The target is an ArsR family transcriptional regulator from Pseudomonadota.

Target sequence: MENHEHRLDLAFTALADPTRRAIVARLCRGDATVGELAQPFQIGLPTLLKHIHVLQRGGLIASAKTGRVRTCSLTPAGLRSTDDWLRAHIASWDSRLDRLETHLSRIARDRSQDD

Starting nanobody, numbered sequentially along its chain: QVQLVETGGGLVQPGGSLRLSCTASGYTIDDDYMNWVRQAPGKGLEWLSGIEPDGSFAYYVDSVKGRFTISRDNAKNTLYLQMNSLQPDDTAVYFCARITVDDDFETMEEYWGQGTQVTVSS

A model of the two together, with the target as the first chain:
Amino acid sequence: MENHEHRLDLAFTALADPTRRAIVARLCRGDATVGELAQPFQIGLPTLLKHIHVLQRGGLIASAKTGRVRTCSLTPAGLRSTDDWLRAHIASWDSRLDRLETHLSRIARDRSQDD
Amino acid sequence: QVQLVETGGGLVQPGGSLRLSCTASGYTIDDDYMNWVRQAPGKGLEWLSGIEPDGSFAYYVDSVKGRFTISRDNAKNTLYLQMNSLQPDDTAVYFCARITVDDDFETMEEYWGQGTQVTVSS
């Protein structure tokens, strides 16, 4: 079982490619076979399989075989993990700016009152 | 232990046709994504075509679409490339390549043949 930091690292690595983001976007609309995923891209089969592999290792998609046909689907939990991380850190940064703004407003009031 | 052997290369005149074969030994190709790749003199590798394990879908680079046809015969453990309308810039060593993916897609491995020479010359 992988730890949370490793899973997050793999997920962000998987999203750091425009083709892989386009594959994720396509799977947001529904499941697709490997052949169906290939259609909007001008890439070879080996490159497509490598992208699918990276996305699956990142926890962003899953695949299953029925016979010899492989079908890919989205794994929303992986996307939620990256989203949660980003939101938490943006919120932390916003809180720091709010404290600074409060401090500066107090300084400005103090100077105005000295007059 | 695992071998891929390409055959069917040779010398052909422009406009001619060749059929390449790639036979596997030491394992079966039934569950593999099979591919053809070529290397022209002094050039890098160029992926040409691939085919699903069951033969249900085939992939082609634009430059060979309509001229080349990939197929497989899993019972004979053999991959084929039918090449029509050959031109001098199709001259290359042609390689068979397999990509093996386990059912869970946890591992992905590539294996290559030794290649067969195709020469298109008048």

Every structure and binding effect here is predicted by computation, and none is measured.

Does p.Tyr59Trp + p.Val101Trp impair binding of this nanobody to the target?

Result: No, it improves predicted binding. In CDR2, Tyr59 hydrogen-bonds to the backbone of target Gly35 and touches Ala38 and Leu45. Tryptophan gives up that bond but spreads its larger ring over these residues and Gln39. In CDR3, Val101 only grazes target Arg70, whereas Trp101 lies against Val34, Leu49 and Arg70. Binder Glu52 also gains a hydrogen bond to target Thr33. Broader packing probably helps, though neither swap can claim the credit alone. Both enter the parent sequence, the best design so far, on which the next step builds.

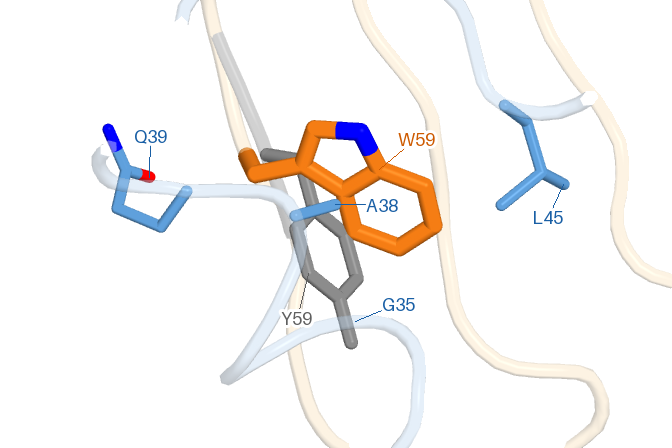
The p.Tyr59Trp swap beside target Gly35, Ala38, Gln39 and Leu45, with the old side chain gray, the new one orange and target residues blue. Only one of the repeated predictions is pictured each time, with dashes for its possible hydrogen bonds; the text goes by what most predictions agree on, which may be fewer bonds.

Could you say whether p.Asp30Glu + p.Glu110Asp is a favourable change for binding?

Result: No, it is predicted to be very unfavourable. In CDR1, the longer Glu30 forms a salt bridge with target Arg68 but lacks the backbone hydrogen bond of Asp30. In CDR3, the shorter Asp110 loses contact with target Pro46. The pose shifts, and binder Glu52 loses its bond to target Thr33. These disturbances seem to outweigh the new charge pair, and the parent sequence stays.

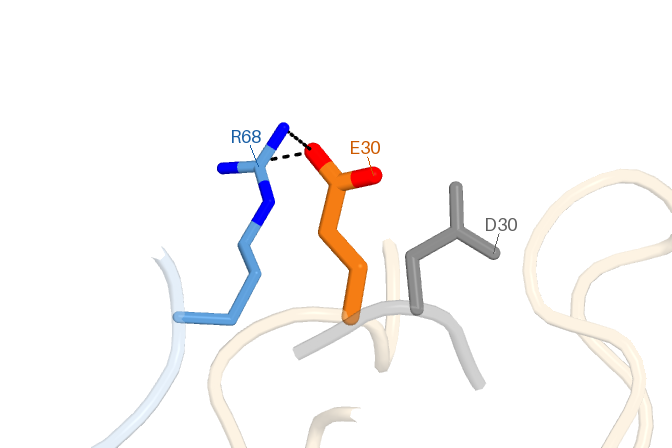
The p.Asp30Glu swap beside target Arg68.

Does p.Pro53Met + p.Trp59Tyr confer improved recognition of the target?

Result: No, predicted recognition worsens sharply. In CDR2, Pro53 touches target Arg68, and methionine extends to Lys65 and Val69 too. Tyr59 keeps target Ala38 and Leu45 but lets go of Gly35 and Gln39, and the pose shifts. Either the smaller ring or the loss of proline's rigidity could be responsible. Neither swap is kept.

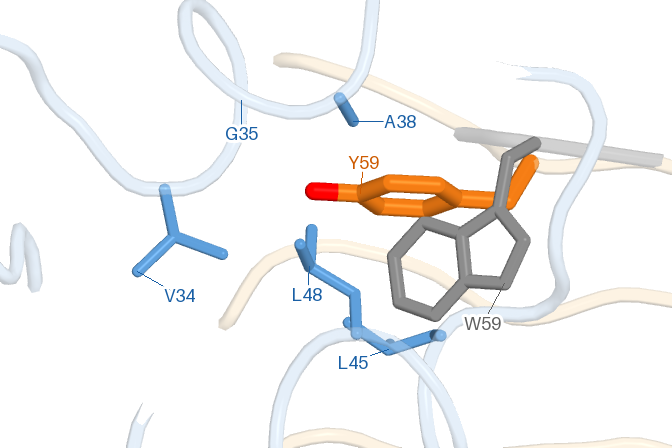
The p.Trp59Tyr swap among target Val34, Gly35, Ala38, Leu45 and Leu48.

True or false: with p.Tyr33Leu + p.Phe57Leu, the nanobody no longer binds as well as the parent sequence?

Result: True, it is predicted to bind less well. Tyr33 in CDR1 rests against target Val34 and Leu45 and hydrogen-bonds to the Arg70 backbone; leucine retains only Val34. Phe57 in CDR2 covers target Gly35, Glu36 and Gln39; leucine misses Gln39. The aromatic rings plausibly span surface that leucine cannot reach, and both stay.

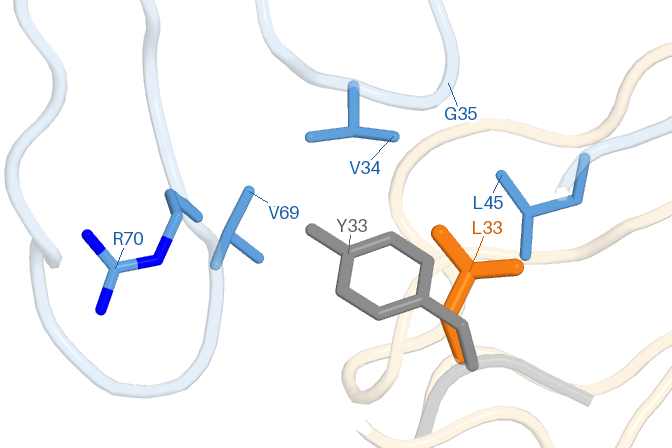
The p.Tyr33Leu swap near target Val34, Leu45 and Arg70.

Does p.Phe57Tyr + p.Asp104Pro impair binding?

Result: No, predicted binding is left about intact. Tyr57 keeps target Gly35 and Glu36 while losing Gln39, which suggests that this last contact is dispensable. Asp104 in CDR3 only brushes target His53 and Gln56, so little seems lost when proline makes no lasting contact. The parent sequence is retained.

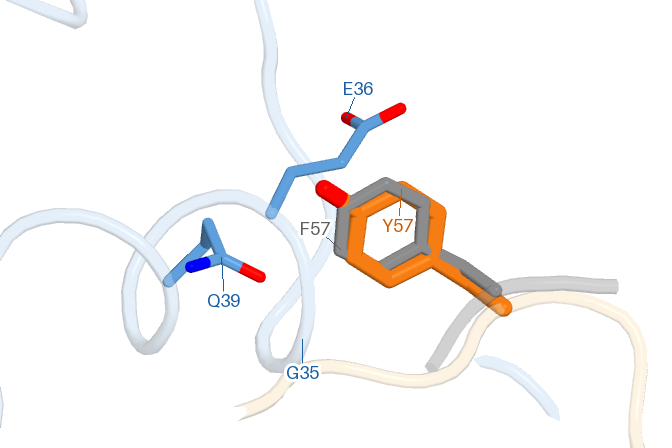
The p.Phe57Tyr swap beside target Gly35, Glu36 and Gln39.

Would you call p.Ser56Thr + p.Ala58Gln a favourable change?

Result: It is predicted to be roughly neutral. Both positions lie in CDR2, at the rim of the interface. Ser56 skims target Val69, and threonine has no persistent partner. Position 58 scarcely meets target Gln39 as either alanine or glutamine. Such marginal contacts probably explain the indifference, and neither swap is carried forward.

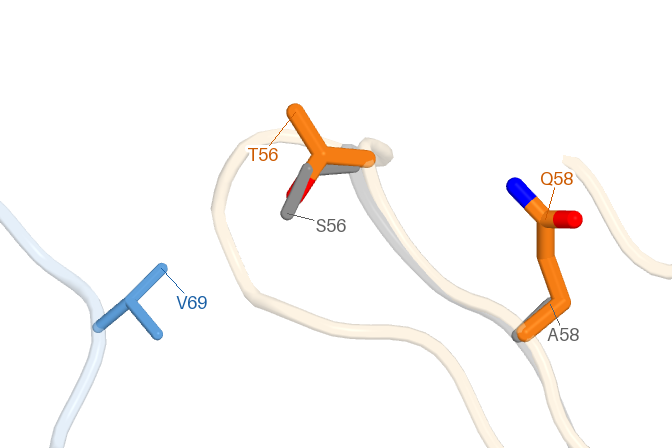
The p.Ser56Thr + p.Ala58Gln swaps with target Val69.

Does p.Glu52Ile + p.Ser56Thr improve recognition of the target?

Result: No, predicted recognition is far worse. In the parent sequence, Glu52 in CDR2 hydrogen-bonds to target Thr33 and the Gly35 backbone, which an isoleucine side chain cannot do. The variant cannot be placed reliably, so its contacts are unknown. Since Thr56 is tolerated in the previous step, suspicion falls on losing Glu52. Both swaps are dropped.

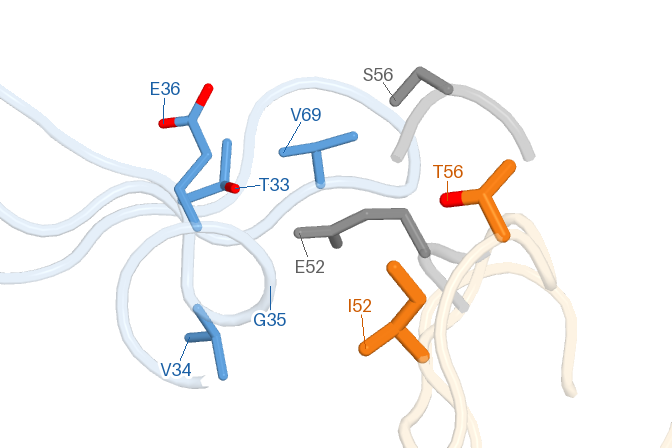
The p.Glu52Ile + p.Ser56Thr swaps near target Thr33, Gly35 and Val69.

True or false: p.Phe57Arg + p.Glu106Arg leaves the nanobody binding less well than the parent sequence?

Result: True, and by a large predicted margin. Arg57 makes a salt bridge with target Glu36 but abandons the ring's contacts with Gly35 and Gln39. In CDR3, Arg106 touches target His53 as glutamate does. Lost aromatic packing may hurt, as may added positive charge near target Lys50 and Arg70. The parent sequence stands.

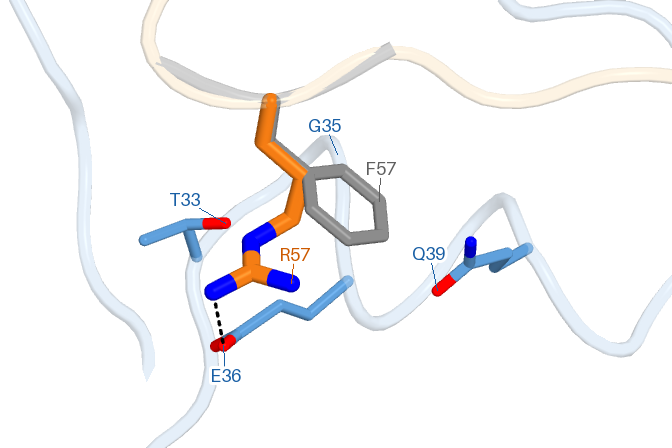
The p.Phe57Arg swap beside target Thr33, Gly35, Glu36 and Gln39.

Does p.Glu52Leu + p.Phe105Asn impair binding?

Result: Yes, predicted binding is severely impaired. Leucine cannot supply the hydrogen bonds of Glu52 to target Thr33 and Gly35. Small, polar asparagine replaces a CDR3 ring nestled among target Ile52, His53, Gln56, Ser63 and Arg70. No trustworthy pose emerges, and either loss might account for that. Neither swap survives.

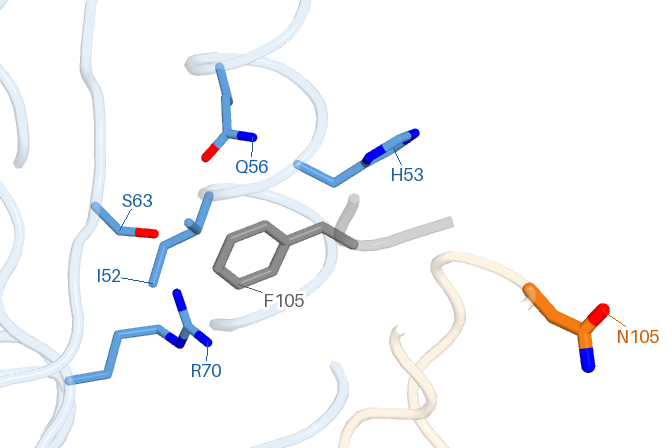
The p.Phe105Asn swap, overlaid on the parent pose, with target Ile52, His53, Gln56, Ser63 and Arg70.

May I ask whether p.Asp30Ser + p.Trp59Tyr is favourable for binding?

Result: No, the prediction is strongly unfavourable. In the parent sequence, Asp30 meets target Arg68, and Trp59 covers target Gly35, Ala38, Gln39 and Leu45. The variant's placement is too uncertain for new contacts to explain the result. Another poor outcome with Tyr59 suggests that tryptophan matters, although each time a second swap comes along. We keep the parent sequence.

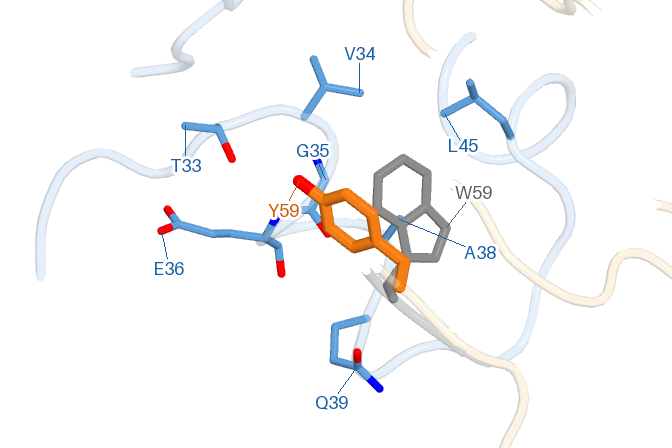
The p.Trp59Tyr swap, overlaid on the parent pose, near target Gly35, Ala38, Gln39 and Leu45.

Does p.Asp30Asn + p.Trp101Val confer improved recognition?

Result: Yes, predicted recognition improves. Asn30 stays against target Arg68, though without the backbone hydrogen bond. Val101 surrenders target Val34 and Leu49 but still touches Arg70 and gains a backbone hydrogen bond to it. Binder Phe105 now reaches target Val34, so the smaller valine may let CDR3 settle more comfortably. The contributions cannot be separated, and both swaps pass into the new parent sequence.

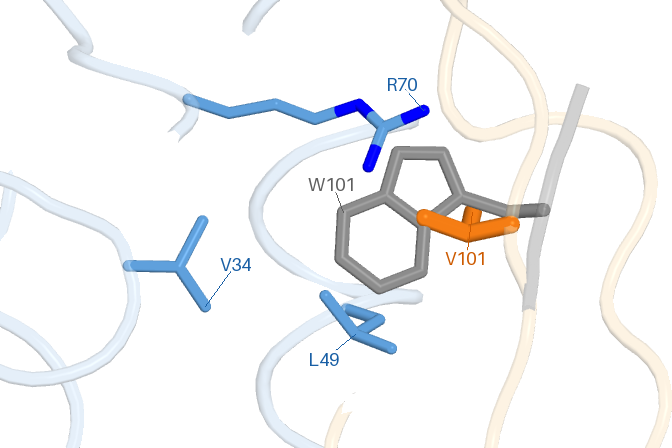
The p.Trp101Val swap beside target Val34, Leu49 and Arg70.

True or false: with p.Asn30Asp + p.Asp31Gly, binding falls below that of the parent sequence?

Result: False, it is predicted to bind about as well. Glycine removes the salt bridge between binder Asp31 and target Arg68, while Asp30 forms one with that same arginine. Apparently either CDR1 position can supply the negative charge. The parent sequence keeps Asn30 and Asp31.

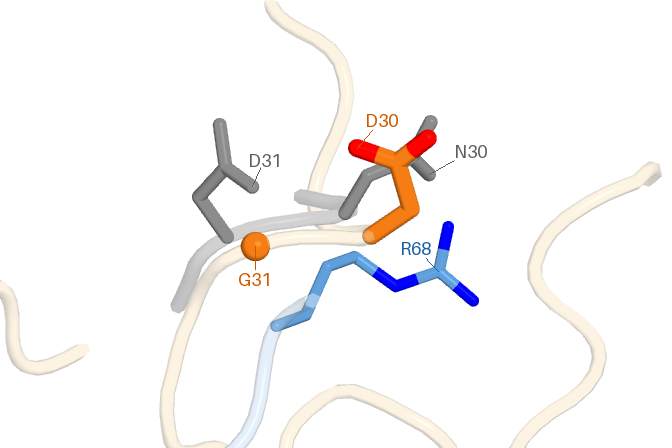
The p.Asn30Asp + p.Asp31Gly swaps beside target Arg68.

Does p.Asp103Tyr + p.Phe105Val impair binding?

Result: Yes, predicted binding is impaired. In CDR3, Tyr103 trades a salt bridge with target Arg70 for glancing contact with Ser63 and Arg70. Val105 holds none of the phenylalanine's contacts with target Val34, Leu49, Ile52, His53, Ser63 and Arg70. Both lost charge pairing and lost bulk may contribute, and the swaps are set aside.

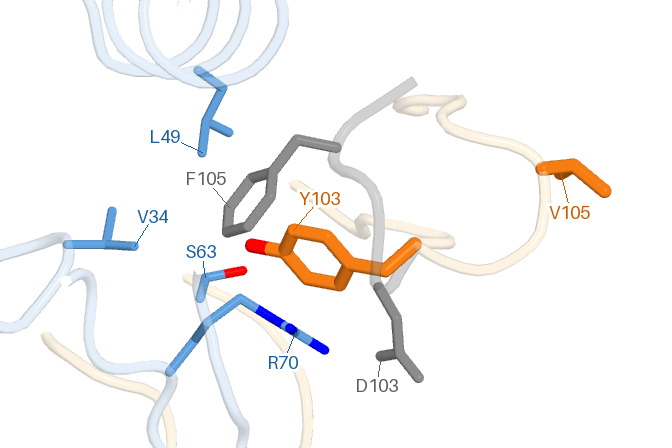
The p.Asp103Tyr + p.Phe105Val swaps near target Val34, Leu49, Ser63 and Arg70.

Could you tell me whether p.Asn30Thr + p.Trp59Gln is a favourable change?

Result: No, it is computed to be highly unfavourable. Thr30 remains against target Arg68 and adds a backbone hydrogen bond. Gln59 replaces the broad ring packing with hydrogen bonds to the backbone of target Ile43 and Leu45. Binder Tyr33 and Asn35 also lose target Leu45. Polar bonds seem a poor substitute for covering this largely nonpolar patch, though position 59 is not tested alone. The parent sequence remains.

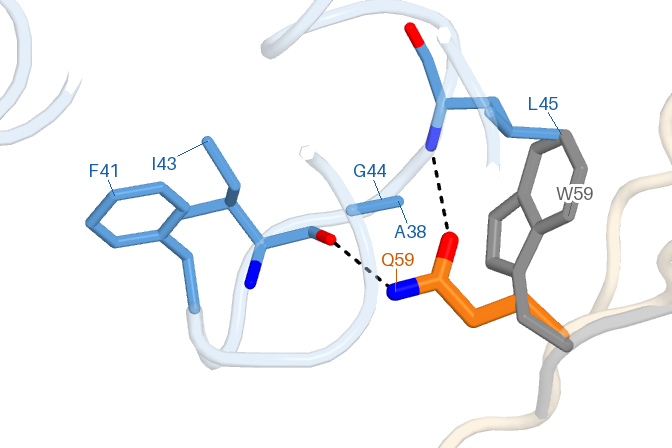
The p.Trp59Gln swap near target Ala38, Ile43 and Leu45.

Does p.Glu52Asp + p.Glu110Val give better recognition of the target?

Result: No, modelled recognition worsens. Asp52 keeps the charge but is a carbon shorter, and the hydrogen bonds to target Thr33 and Gly35 disappear. Val110 only grazes target Pro46, which glutamate rests against. Reach may therefore matter at either position, and both glutamates stay.

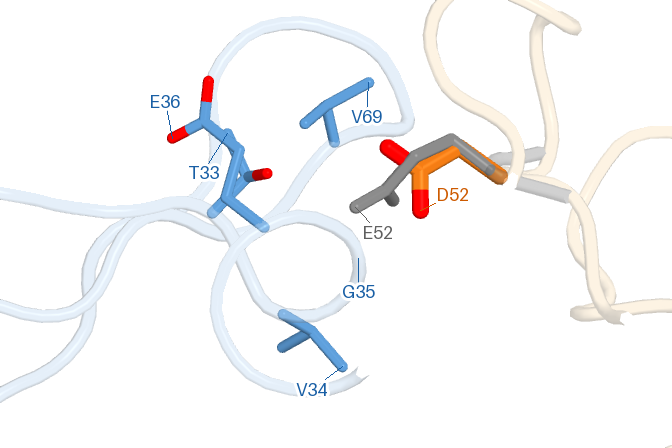
The p.Glu52Asp swap near target Thr33, Gly35 and Val69.

True or false: with p.Glu52Asp + p.Phe105Glu, the nanobody no longer matches the parent sequence in binding?

Result: True, it is predicted to bind far less well. Asp52 again fails to bond with target Thr33 and Gly35, while Glu105 finds no stable contact where phenylalanine meets target Val34, Leu49, Ile52 and their neighbours. The drop exceeds that of the previous step, which shares Asp52, suggesting that a charged side chain suits this partly hydrophobic site poorly. Neither swap is adopted.

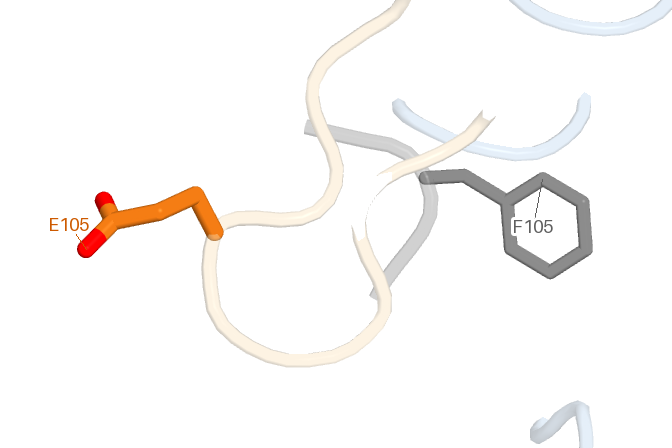
The p.Phe105Glu swap, with no target residue close enough to be drawn.

The best design overall comes from step 11. With position 101 back to valine, it differs from the start by p.Asp30Asn + p.Tyr59Trp. Its predicted binding is far better than the starting nanobody's, and its interface is modelled with confidence.

Final sequence: QVQLVETGGGLVQPGGSLRLSCTASGYTINDDYMNWVRQAPGKGLEWLSGIEPDGSFAWYVDSVKGRFTISRDNAKNTLYLQMNSLQPDDTAVYFCARITVDDDFETMEEYWGQGTQVTVSS

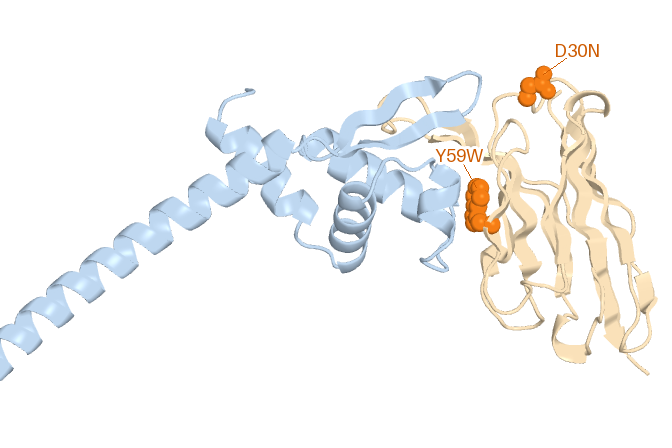
The final complex, with the target pale blue, the binder pale orange and side chains that differ from the start as orange spheres.

So what does this target want from a binder? Since the swaps come in pairs, the role of each position is an inference. The predictions favour aromatic rings on its helical surface: binder Trp59 over target Gly35, Ala38, Gln39 and Leu45, and binder Phe105 against target Val34, Leu49, Ile52 and His53, supported by binder Tyr33 and phenylalanine or tyrosine at 57. They also favour glutamate at binder position 52, long enough to hydrogen-bond to target Thr33 and Gly35. Acidic side chains at binder positions 30 or 31 and at 103 suit target Arg68 and Arg70 respectively. Valine suffices at binder position 101, and 56, 58 and 104 tolerate the swaps tried.

The predictions discourage shrinking the binder's rings or replacing them with polar or charged groups, shortening Glu52 or Glu110, making Glu52 hydrophobic, and adding arginines at 57 and 106. A new salt bridge or hydrogen bond should not be expected to repay the loss of broad aromatic packing.